Editing a Minibinder Against a Campylobacterota DUF1273 Protein

A leucine on a surface helix, flanked by lysines and lying about a turn from a phenylalanine and a histidine, marks the site considered here. The target is a DUF1273 domain-containing protein from Campylobacterota, and the binder is a helical miniprotein of 83 residues. Every structure and binding outcome below is a computational prediction, and none comes from an assay.

Target sequence: MLKIGITGHRNLNNSYINKYKLKSFHKLSELKKEYSNIIIYSALADGADRLVVHEALKLNIDFIAILPMDKNQYKTDFCIDSKKEFDSLLEKSKEIVTIPIYKKSKRDLQYELVGQYISDNCDILFALWDDKYNNLQGGTSEIVKYHLEQNKQLYHIKVDRNSI

Starting design: GDDLMREKVIEQGREIAREYLEREGERLEEGEGEDYAIDVVADALVEEYLDDDFSPELRRLFREVLKEVLRAYRREYRRRRRR

Predicted complex (target, then binder):
Amino acid sequence: MLKIGITGHRNLNNSYINKYKLKSFHKLSELKKEYSNIIIYSALADGADRLVVHEALKLNIDFIAILPMDKNQYKTDFCIDSKKEFDSLLEKSKEIVTIPIYKKSKRDLQYELVGQYISDNCDILFALWDDKYNNLQGGTSEIVKYHLEQNKQLYHIKVDRNSI
Amino acid sequence: GDDLMREKVIEQGREIAREYLEREGERLEEGEGEDYAIDVVADALVEEYLDDDFSPELRRLFREVLKEVLRAYRREYRRRRRR
Repeated sequence: MLKIGITGHRNLNNSYINKYKLKSFHKLSELKKEYSNIIIYSALADGADRLVVHEALKLNIDFIAILPMDKNQYKTDFCIDSKKEFDSLLEKSKEIVTIPIYKKSKRDLQYELVGQYISDNCDILFALWDDKYNNLQGGTSEIVKYHLEQNKQLYHIKVDRNSI
Repeated sequence: GDDLMREKVIEQGREIAREYLEREGERLEEGEGEDYAIDVVADALVEEYLDDDFSPELRRLFREVLKEVLRAYRREYRRRRRR
């Protein structure tokens, strides 16, 4: 079984969404030819996470939702339409894993822990990432750095973010 | 399999061409070379959207789908302007 972790920006450049969909779909399709079973690990955040999961569903690839906190608390991140999409995707997940909160932790720590969990449990990390390091806790660059420091495989789809 | 990937390339190629035309459609019609401008745009979009991992067959399919949409737009735009 191939385990694919997903990370990436929530704010993707809308003009290039179809580019990211096509690249994601193509890579997943190629991997499906090589591996009889594939499972995706995703936090289902806005943007990259859901873009890849939607493409995976078109290929009948299962996913596990990895949540940084209780789903109702996590959903406060999302606007109304995004909350509806999140709920729909959760219903389609094979499993839901929620990261424990041990010390009244801040949101950024919980996002970091989700990223580390995904990296630790995957064989390859898909990163929809603008290739910029910014030292933000729980951000895409820090998760990619964590993954590469373990000498694990990265598949990088370079993306642009909406500047505003 | 391969049929699903081809369908994806066709679908996304059409969407990508339409998005390009929303931004740049008037510039395409102001070009002086008919098929040359469409070829240049299609080649640029292939290089922008597909990398070396895509098979030559998929790259050719994508290119032809882009050209089909760009040509259809050019025909419709010119028909409307002549009125």

That leucine is L22. Helix 1 of the starting binder runs along target N18, L22, F25 and H26, with salt bridges to target K33 and E55. The end of helix 2 meets target Y16 and K19, and the following loop covers L22 and H26. Each trial alters the working design, meaning the best design so far, and is compared with it.

(1) V9A in helix 1 and F62G in helix 3 shrink two binder residues that only graze target L22. The variant ranks far lower, and the starting design stays. No reliable placement on the target emerges. Since both original side chains are hydrophobic and make little target contact, they may serve mainly to hold the binder's helices together.

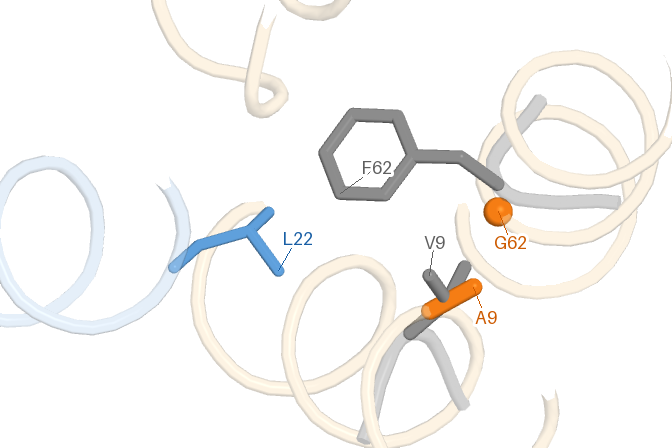
V9A and F62G near target L22, with the variant laid onto the earlier pose; old side chains are gray, new ones orange and target residues blue. The close-ups each come from a single predicted structure, whose polar contacts are dashed; the text counts only contacts that most of the models share.

(2) Q12L and I16P both fall in helix 1, where Q12 rests against target N18 and L22, and I16 against N18. Together they are predicted to destabilize the complex greatly and are dropped. The binding geometry becomes uncertain. Proline, which lacks the backbone hydrogen a helix needs, is a plausible cause, although this trial cannot separate the edits.

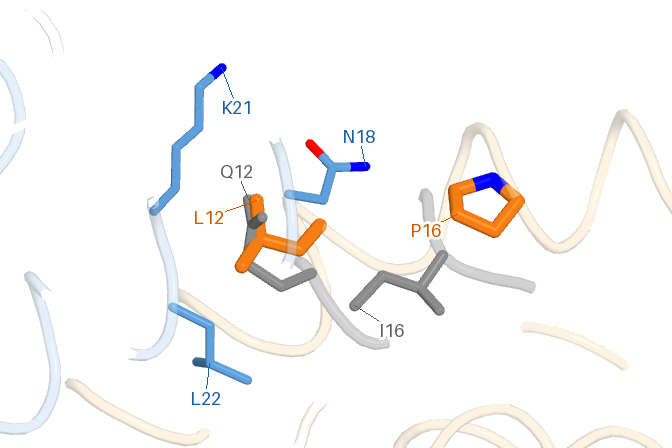
Q12L and I16P with target N18, K21 and L22.

(3) E15Q neutralizes a helix 1 residue that brushes target N18, while F54S replaces a loop residue lying on target L22 and H26. The pair comes out far behind in the prediction and is discarded. With no dependable model of the complex, one can only suspect that serine leaves bare a surface the aromatic ring covered.

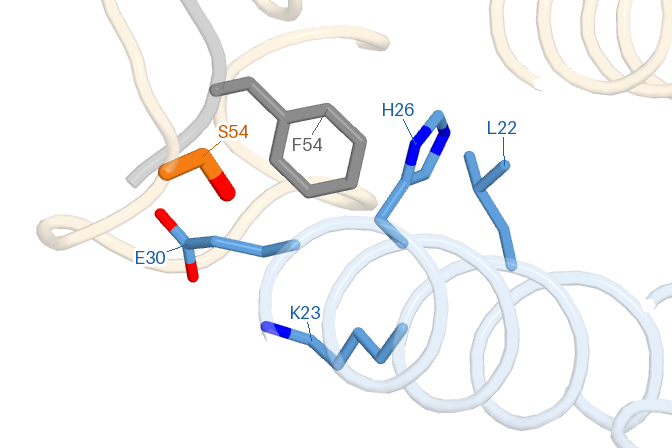
F54S with target L22, K23, H26 and E30.

(4) F62N, made alone, puts a small amide in place of the helix 3 ring that grazes target L22. It ranks far lower, so phenylalanine stays. The binder cannot be placed with confidence. So large an effect from so light a contact suggests that F62 supports the hydrophobic core behind the interface, a job for which asparagine and glycine are both poorly suited.

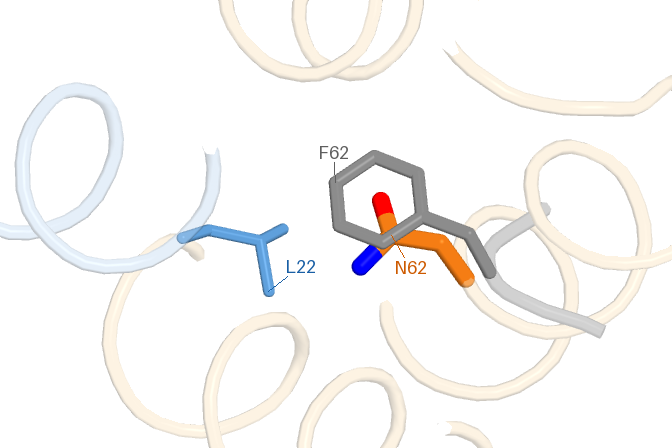
F62N beside target L22.

(5) L4N alters a helix 1 residue at the fringe of target F25, K58 and L59. E48R reverses the charge of a helix 2 residue that lies against target Y16, hydrogen-bonds to it and makes a backbone hydrogen bond with target K19. The variant ranks lower and is set aside. N4 still skims F25 and L59, and R48 keeps its contacts except the hydrogen bond to Y16. Binder Y49 also slips off Y16, while binder D53 gains a salt bridge to target K23. A poorer fit around Y16 may outweigh that gain.

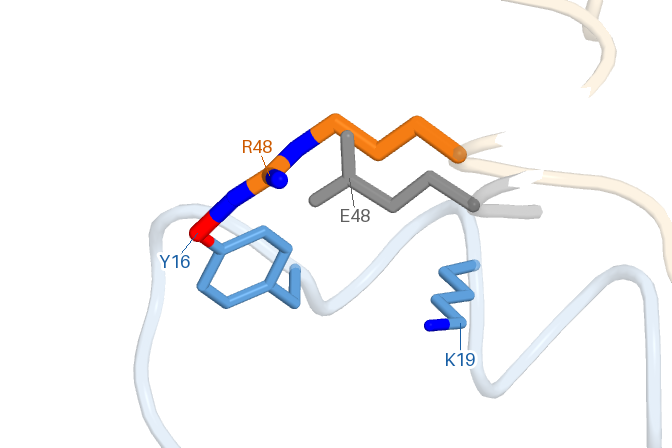
E48R with target Y16 and K19.

(6) Y49W enlarges the helix 2 ring that sits against target Y16 and K19, and L58Q makes polar a helix 3 residue just reaching target H26. The edits are predicted to destabilize the complex and are not kept. No trustworthy arrangement is found, so contacts cannot explain the result. Tryptophan may fit poorly, or glutamine may disturb the binder's own packing.

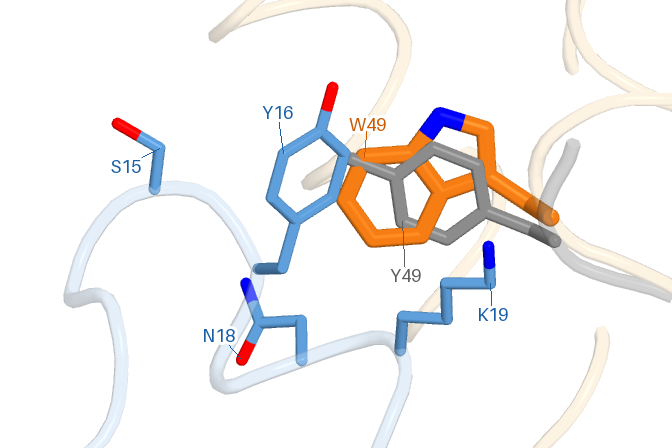
Y49W with target S15, Y16, N18 and K19.

(7) Q12L is now made alone, replacing the helix 1 glutamine that contacts target N18 and L22. It comes out ahead in the prediction and enters the working design. L12 retains those neighbors and adds target K21. A nonpolar side chain probably suits L22 and the hydrocarbon stem of K21 better than an amide does. The result also points to proline as the liability in trial 2.

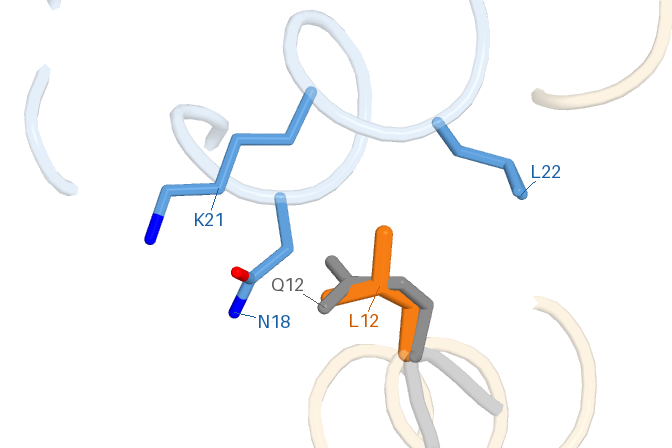
Q12L with target N18, K21 and L22.

(8) D51M and F54W change the loop after helix 2. D51 lies against target K23, forms a salt bridge with it and hydrogen-bonds to target Y155, while F54 covers L22 and H26. The prediction puts this variant far behind, and neither edit is kept. M51 has no lasting target contact, and binder L50 leaves L22, although W54 preserves the ring's contacts and adds a hydrogen bond to H26. Losing the charge pair, or accommodating the larger ring, may unsettle the loop.

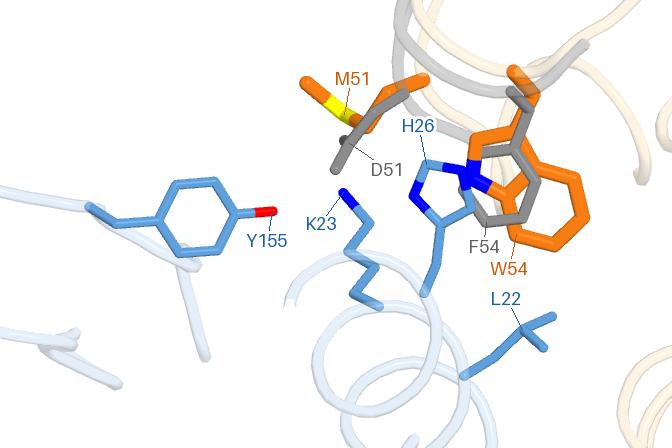
F54W and D51M with target L22, K23, H26 and Y155.

(9) M5N shortens the helix 1 side chain spanning target F25 and H26, and Y49F removes the hydroxyl from the ring against target Y16 and K19. A large destabilization is predicted, leaving the working design unchanged. The complex cannot be modelled reliably. Asparagine seems a poor substitute for flexible, nonpolar methionine against aromatic rings, but the missing hydroxyl could matter too.

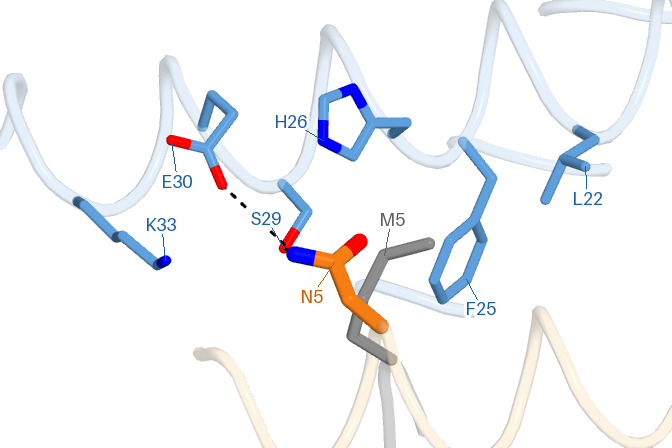
M5N with nearby target residues, including L22, F25 and H26.

(10) G33P places proline in the loop between helices 1 and 2, at a position with no persistent target contact. The variant ranks about level, and glycine is retained. P33 likewise stays clear of the target, and the loop apparently tolerates the stiffer backbone.

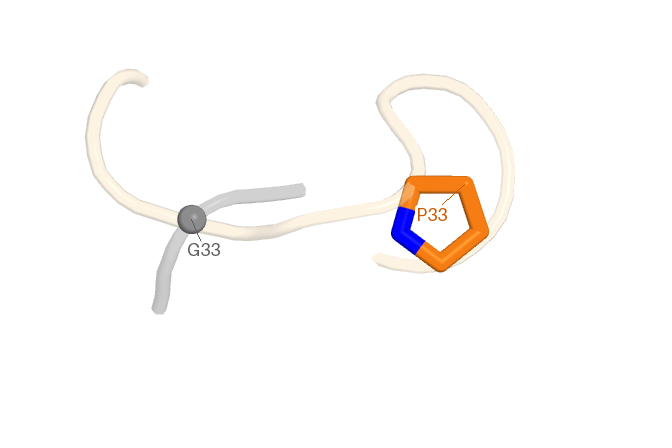
G33P, with the old binder laid onto the new pose and no target residue near enough to draw.

(11) L4W and M5G edit neighbors in helix 1, where L4 skims target F25, K58 and L59, and M5 rests on F25 and H26. They rank far lower and are dropped. No convincing bound arrangement remains. Glycine removes the methionine side chain and tends to loosen helices, which could account for the loss. Both trials that replace M5 fare badly, though each carries a second edit.

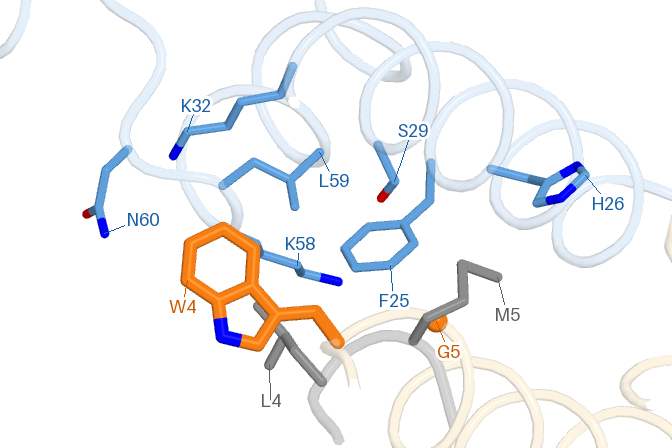
L4W and M5G with nearby target residues, including F25, H26, K58 and L59.

(12) K8E reverses a charge in helix 1, where lysine lies on target F25 and pairs with target E55 but sits near the similarly charged K58. D53S alters a loop residue that brushes target H26. The combination is predicted to stabilize the complex, and both edits are carried forward. E8 stays on F25 and now pairs with K58, at the price of sitting near E55, while binder L4 settles against target L59. Because one charge pair merely replaces another, the gain may come from the added packing or from serine.

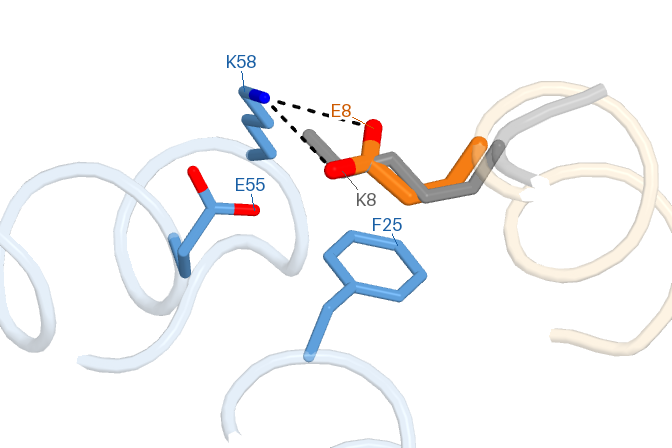
K8E with target F25, E55 and K58.

(13) L12Y puts a ring where helix 1 meets target N18, K21 and L22, and Y49E puts an acid where helix 2 meets target Y16 and K19. The variant comes out far behind in the prediction and is discarded. Y12 trades K21 for K19, which E49 scarcely reaches. Binder I16 and E19 lose their contacts with N18, and L4 shifts from L59 to F25. Helix 1 appears displaced, and the lost aromatic contact with Y16 probably adds to the cost.

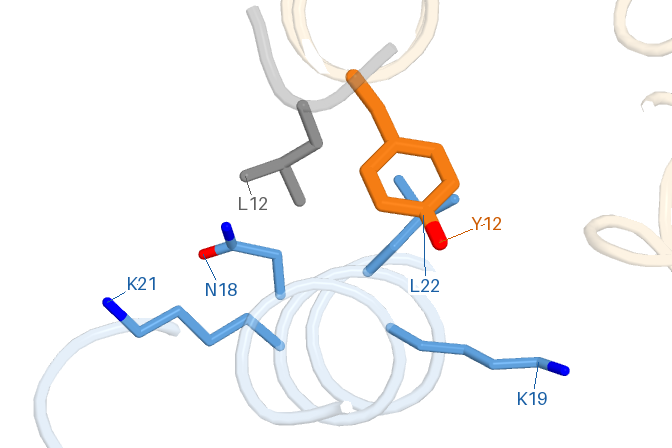
L12Y with target N18, K19, K21 and L22.

(14) I16Y and E19N change two helix 1 residues facing target N18, the first through packing and the second through a hydrogen bond. They are predicted to destabilize the complex severely, so neither is adopted. The binder's position is too uncertain for new contacts to be read. Tyrosine may be too bulky here, or asparagine too short to reach a partner.

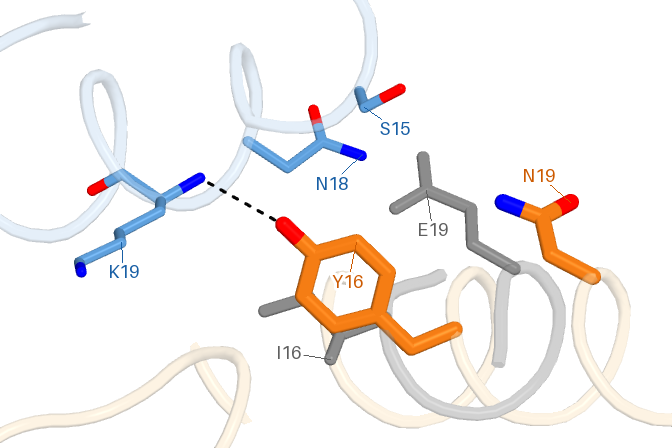
I16Y and E19N with target S15, N18 and K19.

(15) E8R replaces the glutamate that lies on target F25, pairs with K58 and sits near E55. E19Q neutralizes the helix 1 residue hydrogen-bonded to target N18. This variant ranks higher and becomes the working design. R8 forms a salt bridge with E55 and lies along F25 and K58, despite the nearby positive charges of K21 and K58. Q19 rests on target S15 and hydrogen-bonds to its backbone, while binder E15 loses a hydrogen bond to N18. Arginine's broader packing or the new S15 contact may explain the gain. Edits in both charge directions have now accompanied improvements, so position 8 shows no simple charge preference.

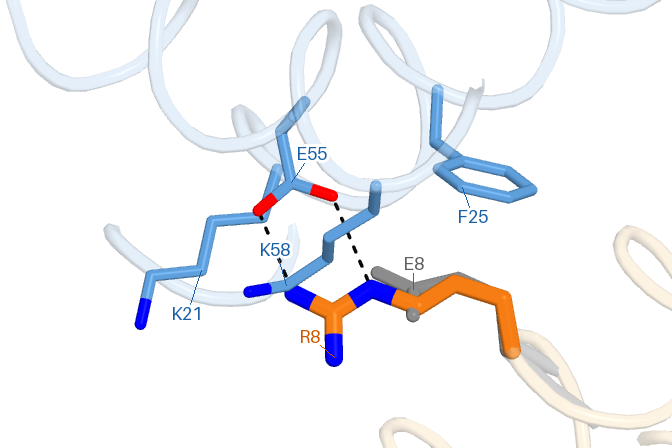
E8R with target K21, F25, E55 and K58.

(16) E15L makes hydrophobic a helix 1 residue in marginal contact with target N18. The prediction is essentially unchanged, and glutamate stays. L15 sits more closely against N18, but leucine probably gains little from covering a polar amide at the rim of the site.

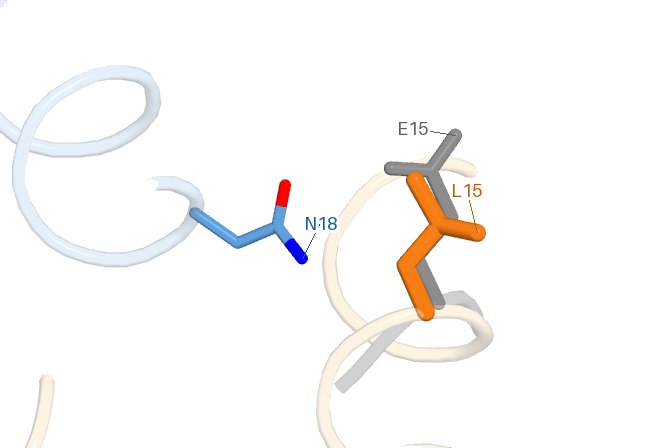
E15L beside target N18.

(17) D51Y replaces the loop aspartate paired with target K23, and L58V shortens the helix 3 residue that just reaches target H26. The result ranks far lower and is not carried forward. Y51 lies against K23 and hydrogen-bonds to it, while V58 has no sustained target contact. As with methionine in trial 8, the salt bridge is gone, suggesting that charge matters at position 51. Valine, a weaker helix former than leucine, may also contribute.

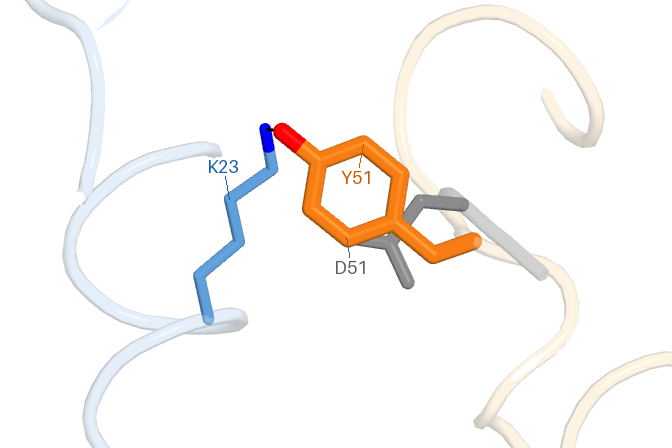
D51Y beside target K23.

(18) Y20F removes a hydroxyl from a helix 1 residue that has no regular contact with the target. It comes out about even in the prediction, and tyrosine is kept. F20 also stays off the target, so the hydroxyl seems to matter little to the interface.

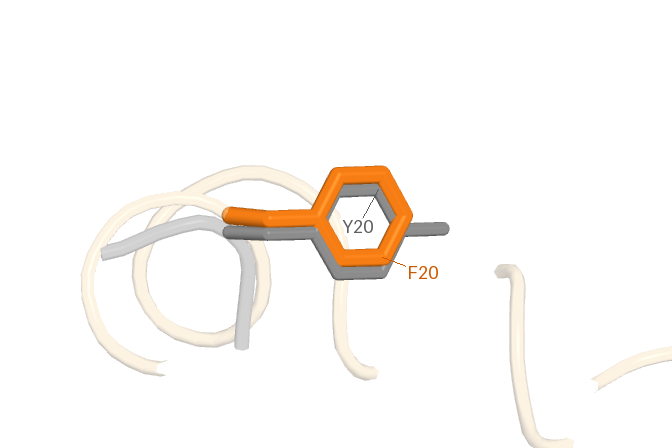
Y20F, with no target residue near enough to draw.

The best design is the one from trial 15, which ranks far higher than the start and has a confidently predicted interface. Its net edits are K8R (reached by way of glutamate), Q12L, E19Q and D53S.

Final design: GDDLMRERVIELGREIARQYLEREGERLEEGEGEDYAIDVVADALVEEYLDDSFSPELRRLFREVLKEVLRAYRREYRRRRRR

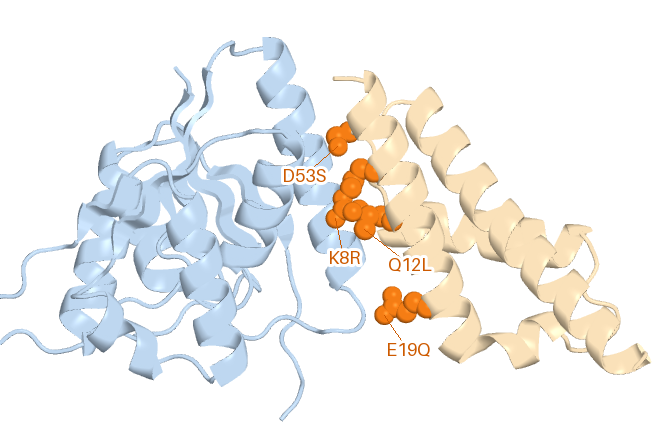
The whole final complex, with the target pale blue, the binder pale orange and side chains that differ from the start as orange spheres.

The predictions favor a binder that covers target L22, F25 and H26 with nonpolar side chains. Binder L12, L50, F54 and F62 surround L22, M5 spans F25 and H26, and L4 reaches target L59. The clearest evidence, from single edits, supports leucine over glutamine at position 12 and phenylalanine over asparagine at 62. The case for methionine at 5, phenylalanine at 54 and tyrosine at 49, against target Y16 and K19, rests on paired edits and is less certain.

Around this patch, the favored design places acids at binder positions 2 and 51, opposite target K33 and K23, with glutamate at 48 for target Y16 and glutamine at 19 for the backbone of target S15. Position 8 appears to suit a long charged side chain that lies on F25 while pairing with either E55 or K58. The predictions argue against proline or glycine within the binder's helices, small or polar replacements for its hydrophobic residues, and loss of the acid at 51. Larger aromatic rings at the interface appear only in variants that rank lower, and even a residue that hardly meets the target may be needed to support those that do.